# Nanobody replacements against the DUF7674 domain-containing protein from Rhizobium

Target, DUF7674 domain-containing protein: MSKDKTNQSSFEFDRSNMFEPLLEADPSFCGMWESFKRTYESDDDELPNYIALAELARHLVQNLETGNTNRFSAVFDVVERWHLTGDPYVKETATIGLLEDLQNTRLHRNTRPEDFLSWLQPETRIWWVKVQEFWTTGKLIR

Starting nanobody: QVQLVESGGGLVQAGGSLRLSCAASGSISGFLILGWYRQAPGKQRELVAAILFGGRIYYADSVKGRFTLSRDNAKNTVYLQMNSLKPEDTAVYYCNVLLDDPYWGQGTQVTVSS

Co-folded model of the target and the binder:
């Protein structure tokens, strides 16, 4: 049995399935996800998940702003799993596509990025701090 | 309040080049997405190229290697250099910035003749 591809095939999440558990965790995102697919779907291209994650960040900050946080425990459980068991693409987009956007102070009117901290699980918190360091020092996250 | 004004569209023969410009008025600091979409007649709008908040640049597979997105922060302007144009690139090209809300330009027509 070849072992060369085993690590890649052993990931729980890849580009094609990473949103499935997110939609279960927060069904209120389903409409935006379907609109995203209709808008950006192309026969020639894979879906640009970075764009969907920007929309997710807007969605989560809007819910934070309105106190509509009953799904956050489930959502950030999914985000933790993306960081732990996602393939390299999923891990990168969970940080660069989602955590960076959640720290965008332009999205926050009555809240602050730090208001998310109580929902973050251990691996996600490590990457959250690395993103904070990126904004402070300009160092790329690797 | 952000206004976006595109320029640089036109008619060009296949294999040719165009450079689109999008000048922004007002602050676009903290954008989530800044880039270009296109819509051909009878088709849905599609993403062409975008700069994401952290600086990563995304290109649609259909334009990779042919189109280059760049930005001049001092001029508050984003550019799309389009090389090796094909008839299937014919569309209205829209500048877009996603902040807390989306903002769109009026569009600029690109027509590629064979």

Every structure and every outcome below was computed by a model; none was measured in an experiment. Residues are numbered sequentially along each chain as shown.

1. The first mutant carried two replacements in the binder, F to S at position 31 in CDR1 and R to K at position 56 in CDR2. It was predicted to bind better than the starting design and became the incumbent. F31 had made only marginal contact with the target's N104, and S31 did the same. At position 56, both side chains lay against the target's Y50 and formed a salt bridge with its E92. Lysine keeps arginine's positive charge, which probably explains why that contact survived. The contacts do not show where the gain came from, and the two replacements were not separated.

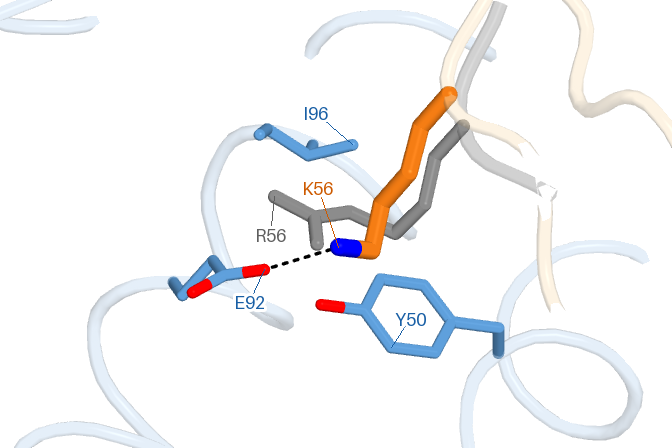
Close-up of R to K at position 56, with the old side chain in gray, the new one in orange and the target's Y50, E92 and I96 in blue. The close-ups each come from a single predicted structure, whose polar contacts are dashed; only those that persist from model to model count as bonds in the text.

2. The second mutant combined G to D at position 30 with I to R at position 33, both in CDR1. Computed binding went down by a large margin, and the incumbent stayed. G30 had made a hydrogen bond from its backbone to the target's N104, while I33 had packed against I51 and A54. With both replacements in place, the model settled on no reliable pose, so no new contacts can be read. A likely factor is that arginine brought a charge to a spot where the binder had met two nonpolar target side chains, though G30D may have contributed as well.

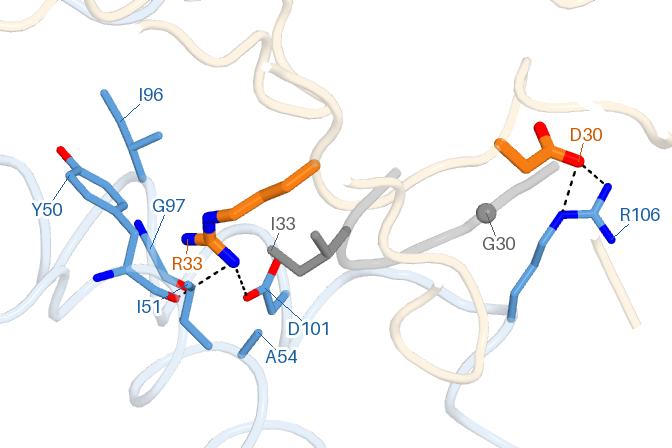
Close-up of I to R at position 33 and G to D at position 30, with the target's Y50, I51, A54, I96, G97, D101 and R106.

3. Next came S to E at position 27 in CDR1 and G to Q at position 54 in CDR2. This mutant was predicted to bind worse, and the incumbent was kept. The backbone hydrogen bond from position 27 to the target's R106 was unchanged. Q54 gained a hydrogen bond to E100 and packed against F134 and L140, where G54 had made only slight contact with E100, F134 and W135. Meanwhile, the binder's L32 and F53 both lost their packing on N104. The new contacts at position 54 may not have made up for those losses, but the effect of S27E was not isolated.

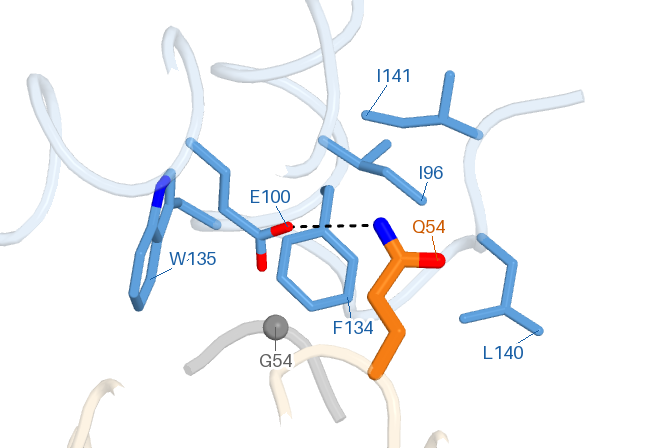
Close-up of G to Q at position 54, with the target's I96, E100, F134, W135, L140 and I141.

4. The fourth mutant had S to G at position 27 and F to S at position 53 in CDR2. Computed binding was essentially unchanged, so the incumbent remained in place. G27 kept the backbone hydrogen bond to the target's R106. F53 had packed on E100, N104 and W135; S53 instead touched I96 and formed a hydrogen bond to D101. Elsewhere, the binder's L99 gained a backbone hydrogen bond to R58, while L32 lost its packing on N104. The small polar serine gave up the aromatic contacts but found a polar partner, which may be why gains and losses roughly balanced.

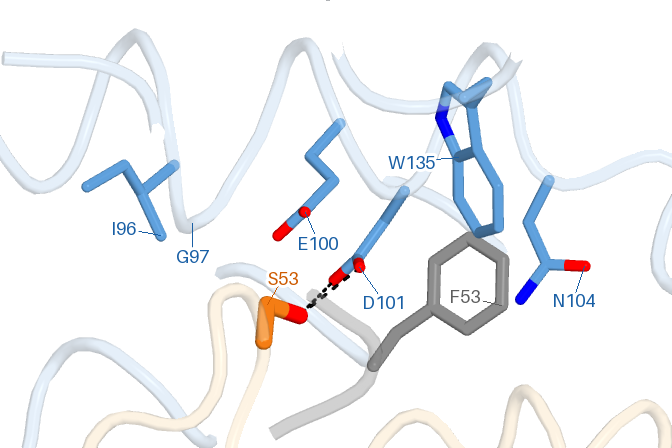
Close-up of F to S at position 53, with the target's I96, G97, E100, D101, N104 and W135.

5. Two neighbors in CDR2 changed together in the fifth mutant: F to I at position 53 and G to L at position 54. A large loss was predicted, and the incumbent was retained. F53 had packed on the target's E100, N104 and W135, and G54 had sat close to E100, F134 and W135 with little contact. No dependable pose emerged for the mutant. One plausible reason is that the two greasy, branched side chains offered nothing polar to E100, but which of them did more harm is unknown.

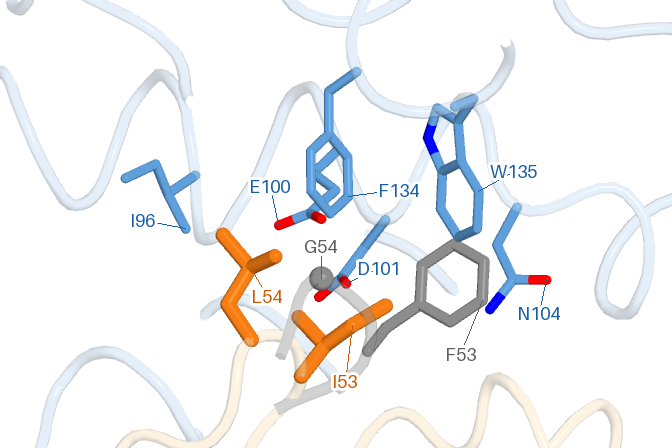
Close-up of F to I at position 53 and G to L at position 54, with the target's I96, E100, D101, N104, F134 and W135.

6. Tryptophan then replaced two adjacent CDR1 residues, L to W at position 32 and I to W at position 33. The mutant was predicted to bind far worse, leaving the incumbent unchanged. L32 had packed on the target's A54, R58, D101, N104 and L107, and I33 on I51 and A54. The model no longer placed the binder with confidence. Two much larger side chains may have been too bulky for surfaces already in close contact with the target, although the pair cannot be divided into separate effects.

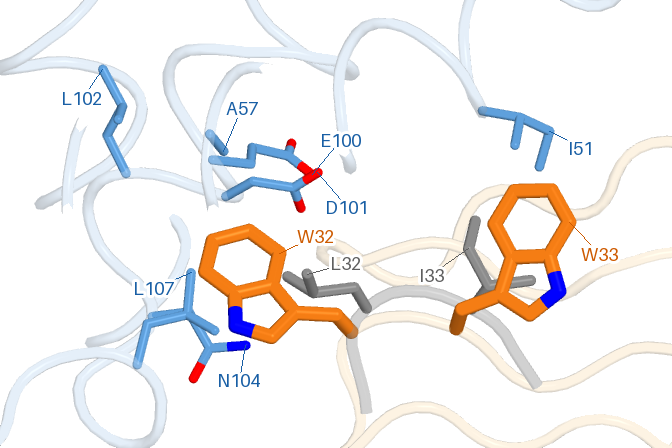
Close-up of L to W at position 32 and I to W at position 33, the mutant laid onto the incumbent's pose, with the target's I51, A57, E100, D101, L102, N104 and L107.

7. The seventh mutant carried L to E at position 52 in CDR2 and D to E at position 101 in CDR3. Computed binding dropped sharply, and the incumbent stood. L52 had packed on the target's Y50, while D101 had only grazed R58. The model gave no trustworthy pose for the pair. Glutamate at position 52 put a negative charge into a region that also holds the target's acidic E92 and E100, a likely source of trouble. D101E kept its charge and is harder to judge.

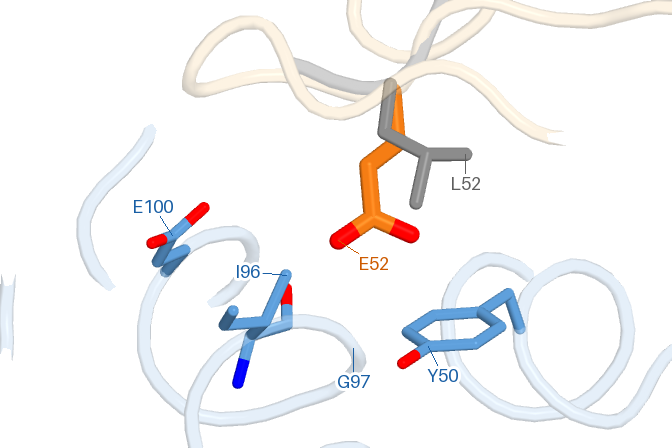
Close-up of L to E at position 52, the mutant laid onto the incumbent's pose, with the target's Y50, I96, G97 and E100.

8. In the eighth mutant, I became G at position 33 and K became Y at position 56. It was predicted to weaken binding greatly, and the incumbent was not replaced. I33 had packed on the target's I51 and A54, and K56 had packed on Y50 while forming a salt bridge with E92. Again, no reliable pose resulted. Glycine has no side chain to fill the nonpolar contact, and tyrosine has no positive charge to pair with E92. Either loss could have mattered, and the mutant does not tell them apart.

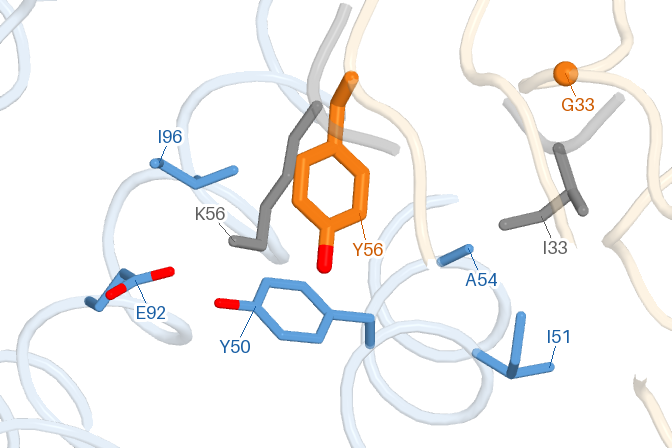
Close-up of K to Y at position 56 and I to G at position 33, the mutant laid onto the incumbent's pose, with the target's Y50, I51, A54, E92 and I96.

9. The same two positions changed again, this time I to V at position 33 and K to R at position 56. The mutant was predicted to bind better and became the new incumbent. V33 still packed on the target's I51 but no longer on A54. R56 kept the packing on Y50 and the salt bridge with E92, and added a hydrogen bond to Y50. That extra polar contact may have helped, but the share owed to valine is unknown.

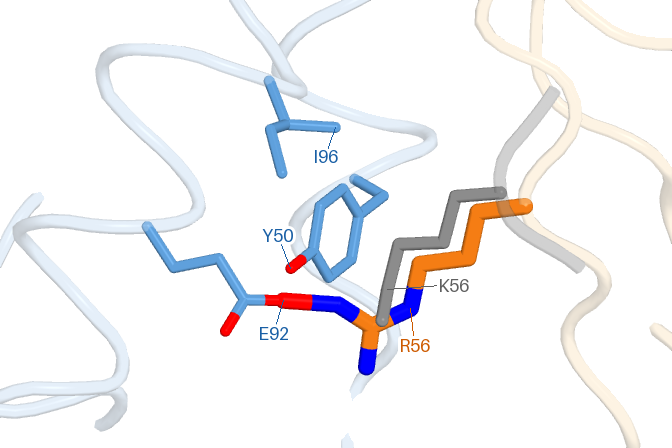
Close-up of K to R at position 56, with the target's Y50, E92 and I96.

10. The tenth mutant paired L to W at position 52 with Y to F at position 58, both in CDR2. A large predicted loss followed, and the incumbent was kept. L52 had packed on the target's Y50, and Y58 on P48. The mutant had no confident placement. The earlier contacts do not explain this result: tryptophan could still pack on Y50, and phenylalanine, which lacks only tyrosine's hydroxyl, could still pack on P48.

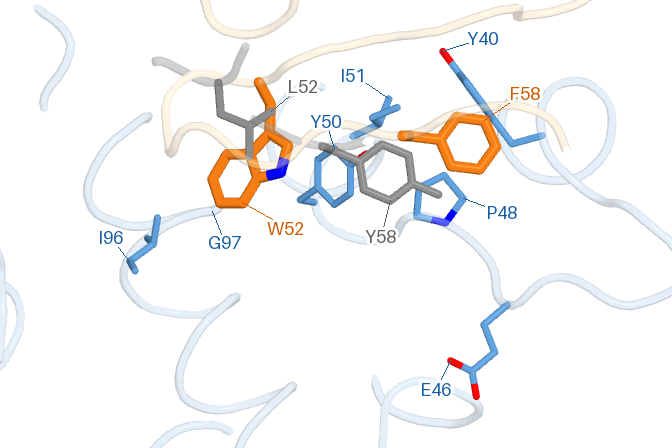
Close-up of L to W at position 52 and Y to F at position 58, with the target's Y40, E46, P48, Y50, I51, I96 and G97.

11. Leucine entered CDR1 twice in the eleventh mutant, G to L at position 30 and V to L at position 33. The prediction was much weaker binding, and the incumbent held. G30 had made its backbone hydrogen bond to the target's N104, and V33 had packed on I51. No firm pose was found. Leucine is about the size of the isoleucine that had sat at position 33 earlier, so bulk there is not an obvious cause. The contacts do not settle which replacement was responsible.

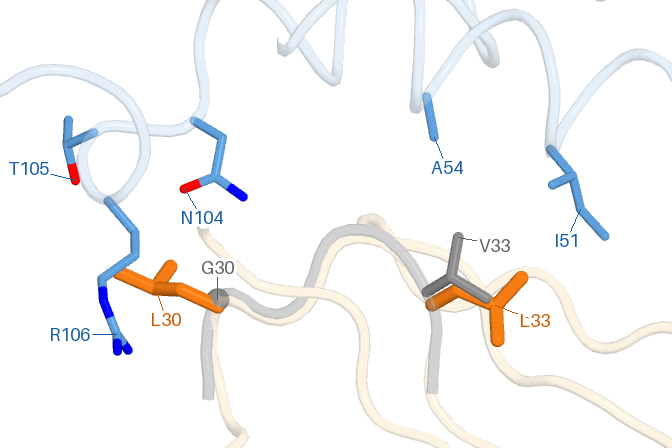
Close-up of G to L at position 30 and V to L at position 33, with the target's I51, A54, N104, T105 and R106.

12. The twelfth mutant had L to W at position 52 and F to H at position 53. It was predicted to bind far better and became the incumbent. W52 packed on the target's Y50, I51 and I96, where L52 had reached only Y50. H53 formed hydrogen bonds to E100 and D101, replacing F53's packing on E100, N104 and W135. The whole pose shifted, and the binder's Y58 gained packing on Y40 and a hydrogen bond to that residue's backbone. A broad aromatic beside nonpolar residues and a polar ring beside acids suit this surface, but the gain belongs to the pair.

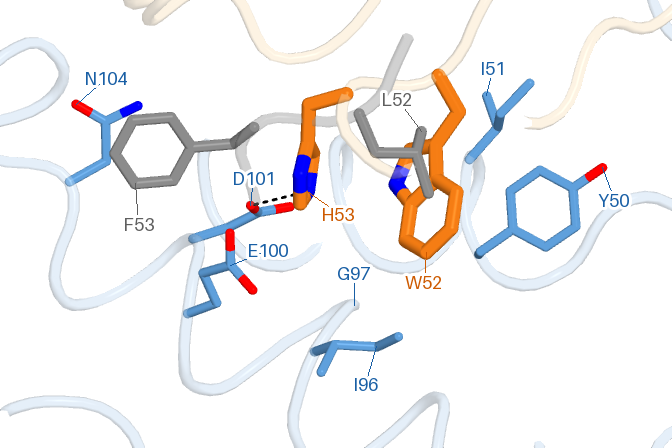
Close-up of F to H at position 53 and L to W at position 52, with the target's Y50, I51, I96, G97, E100, D101 and N104.

13. Next, Y became R at position 58 and L became V at position 99 in CDR3. Computed binding fell steeply, and the incumbent stayed. Y58 had packed on the target's Y40 and P48 and bonded to the backbone of Y40; L99 had packed on R106 and made a backbone hydrogen bond to R58. The mutant yielded no reliable pose. Arginine lacks the aromatic ring that had packed there, a possible reason, though L99V was not tested alone.

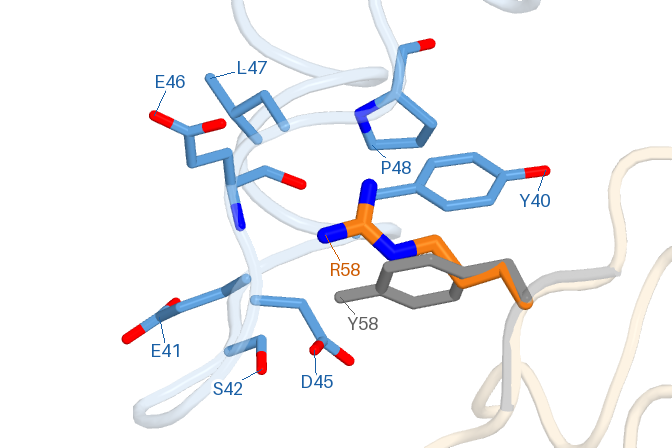
Close-up of Y to R at position 58, the mutant laid onto the incumbent's pose, with the target's Y40, E41, S42, D45, E46, L47 and P48.

14. The fourteenth mutant replaced W with E at position 52 and H with K at position 53. It was predicted to bind far worse, so the incumbent remained. This time there were contacts to compare. E52 still packed on the target's Y50 and gained a hydrogen bond to Y89, but lost I51 and I96. K53 packed on I96 and lost H53's contacts with E100 and D101. The binder's Y58 also lost its hydrogen bond to the backbone of Y40. Exchanging a large aromatic for a negative charge near acidic residues probably hurt.

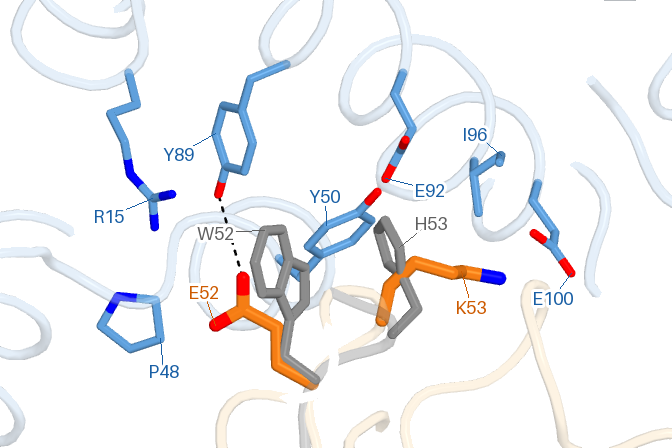
Close-up of H to K at position 53 and W to E at position 52, the old binder laid onto the new pose, with the target's R15, P48, Y50, Y89, E92, I96 and E100.

15. The last mutant carried R to F at position 56 and D to N at position 100 in CDR3. A large loss in binding was predicted, and the incumbent was unchanged. R56 had formed a salt bridge with the target's E92, and D100 one with R109, along with a backbone hydrogen bond to R58. No confident pose was available. Both replacements removed a charge that had faced an opposite one, which fits the result without showing which mattered more.

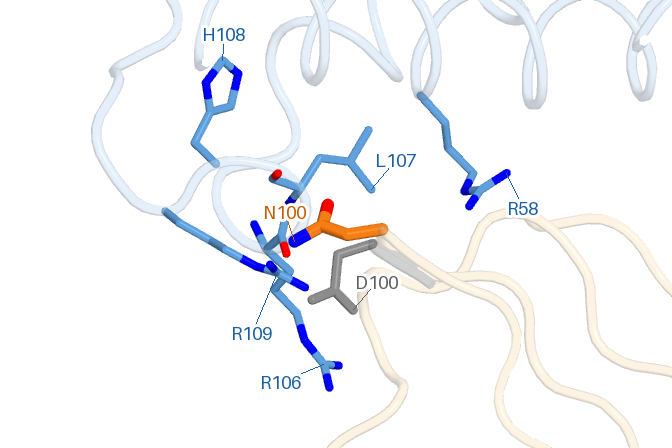
Close-up of D to N at position 100, the mutant laid onto the incumbent's pose, with the target's R58, R106, L107, H108 and R109.

The mutant from paragraph 12 was the overall best, predicted to bind far better than the starting design. It differs from that design by S31, V33, W52 and H53; position 56 had returned to arginine.

Final nanobody: QVQLVESGGGLVQAGGSLRLSCAASGSISGSLVLGWYRQAPGKQRELVAAIWHGGRIYYADSVKGRFTLSRDNAKNTVYLQMNSLKPEDTAVYYCNVLLDDPYWGQGTQVTVSS

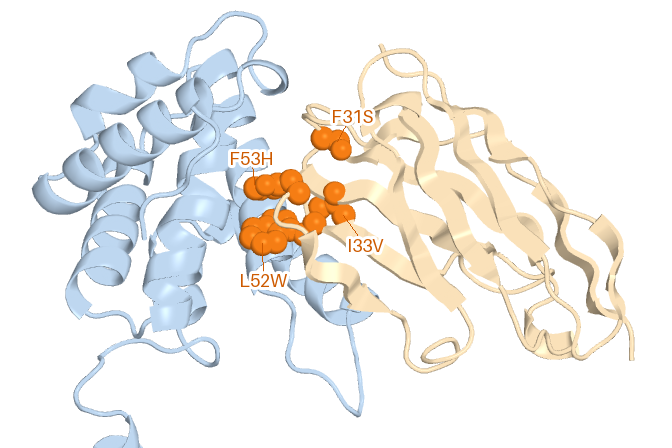
The whole final complex, with the target in pale blue, the binder in pale orange and the side chains that differ from the start shown as orange spheres.

**What this target wants from a binder**

The predictions favor a CDR2 that combines aromatic packing with charge matching. At position 52, tryptophan beside the target's Y50, I51 and I96 appeared in the best design, though it failed when paired with Y58F; glutamate failed in both of its mutants. At position 53, a side chain able to hydrogen bond with E100 and D101 is favored, with histidine the best seen, while serine was neutral. At position 56, a positive charge facing E92 is favored: lysine and arginine both appeared in improved designs, whereas tyrosine and phenylalanine appeared only in failures.

In CDR1, position 33 favors a modest nonpolar side chain against I51. Valine and isoleucine served, while arginine, tryptophan, glycine and leucine all came with large losses, always alongside another replacement. Glycine is the safer choice at positions 30 and 54, since every replacement tried there accompanied a predicted loss. Tyrosine at position 58 and aspartate at position 100, which faces R109, also look worth keeping.

What to avoid, on these predictions, is added negative charge near E92 and E100, and the loss of charges that already have partners. Because the replacements were always made in pairs, these remain leanings rather than isolated effects.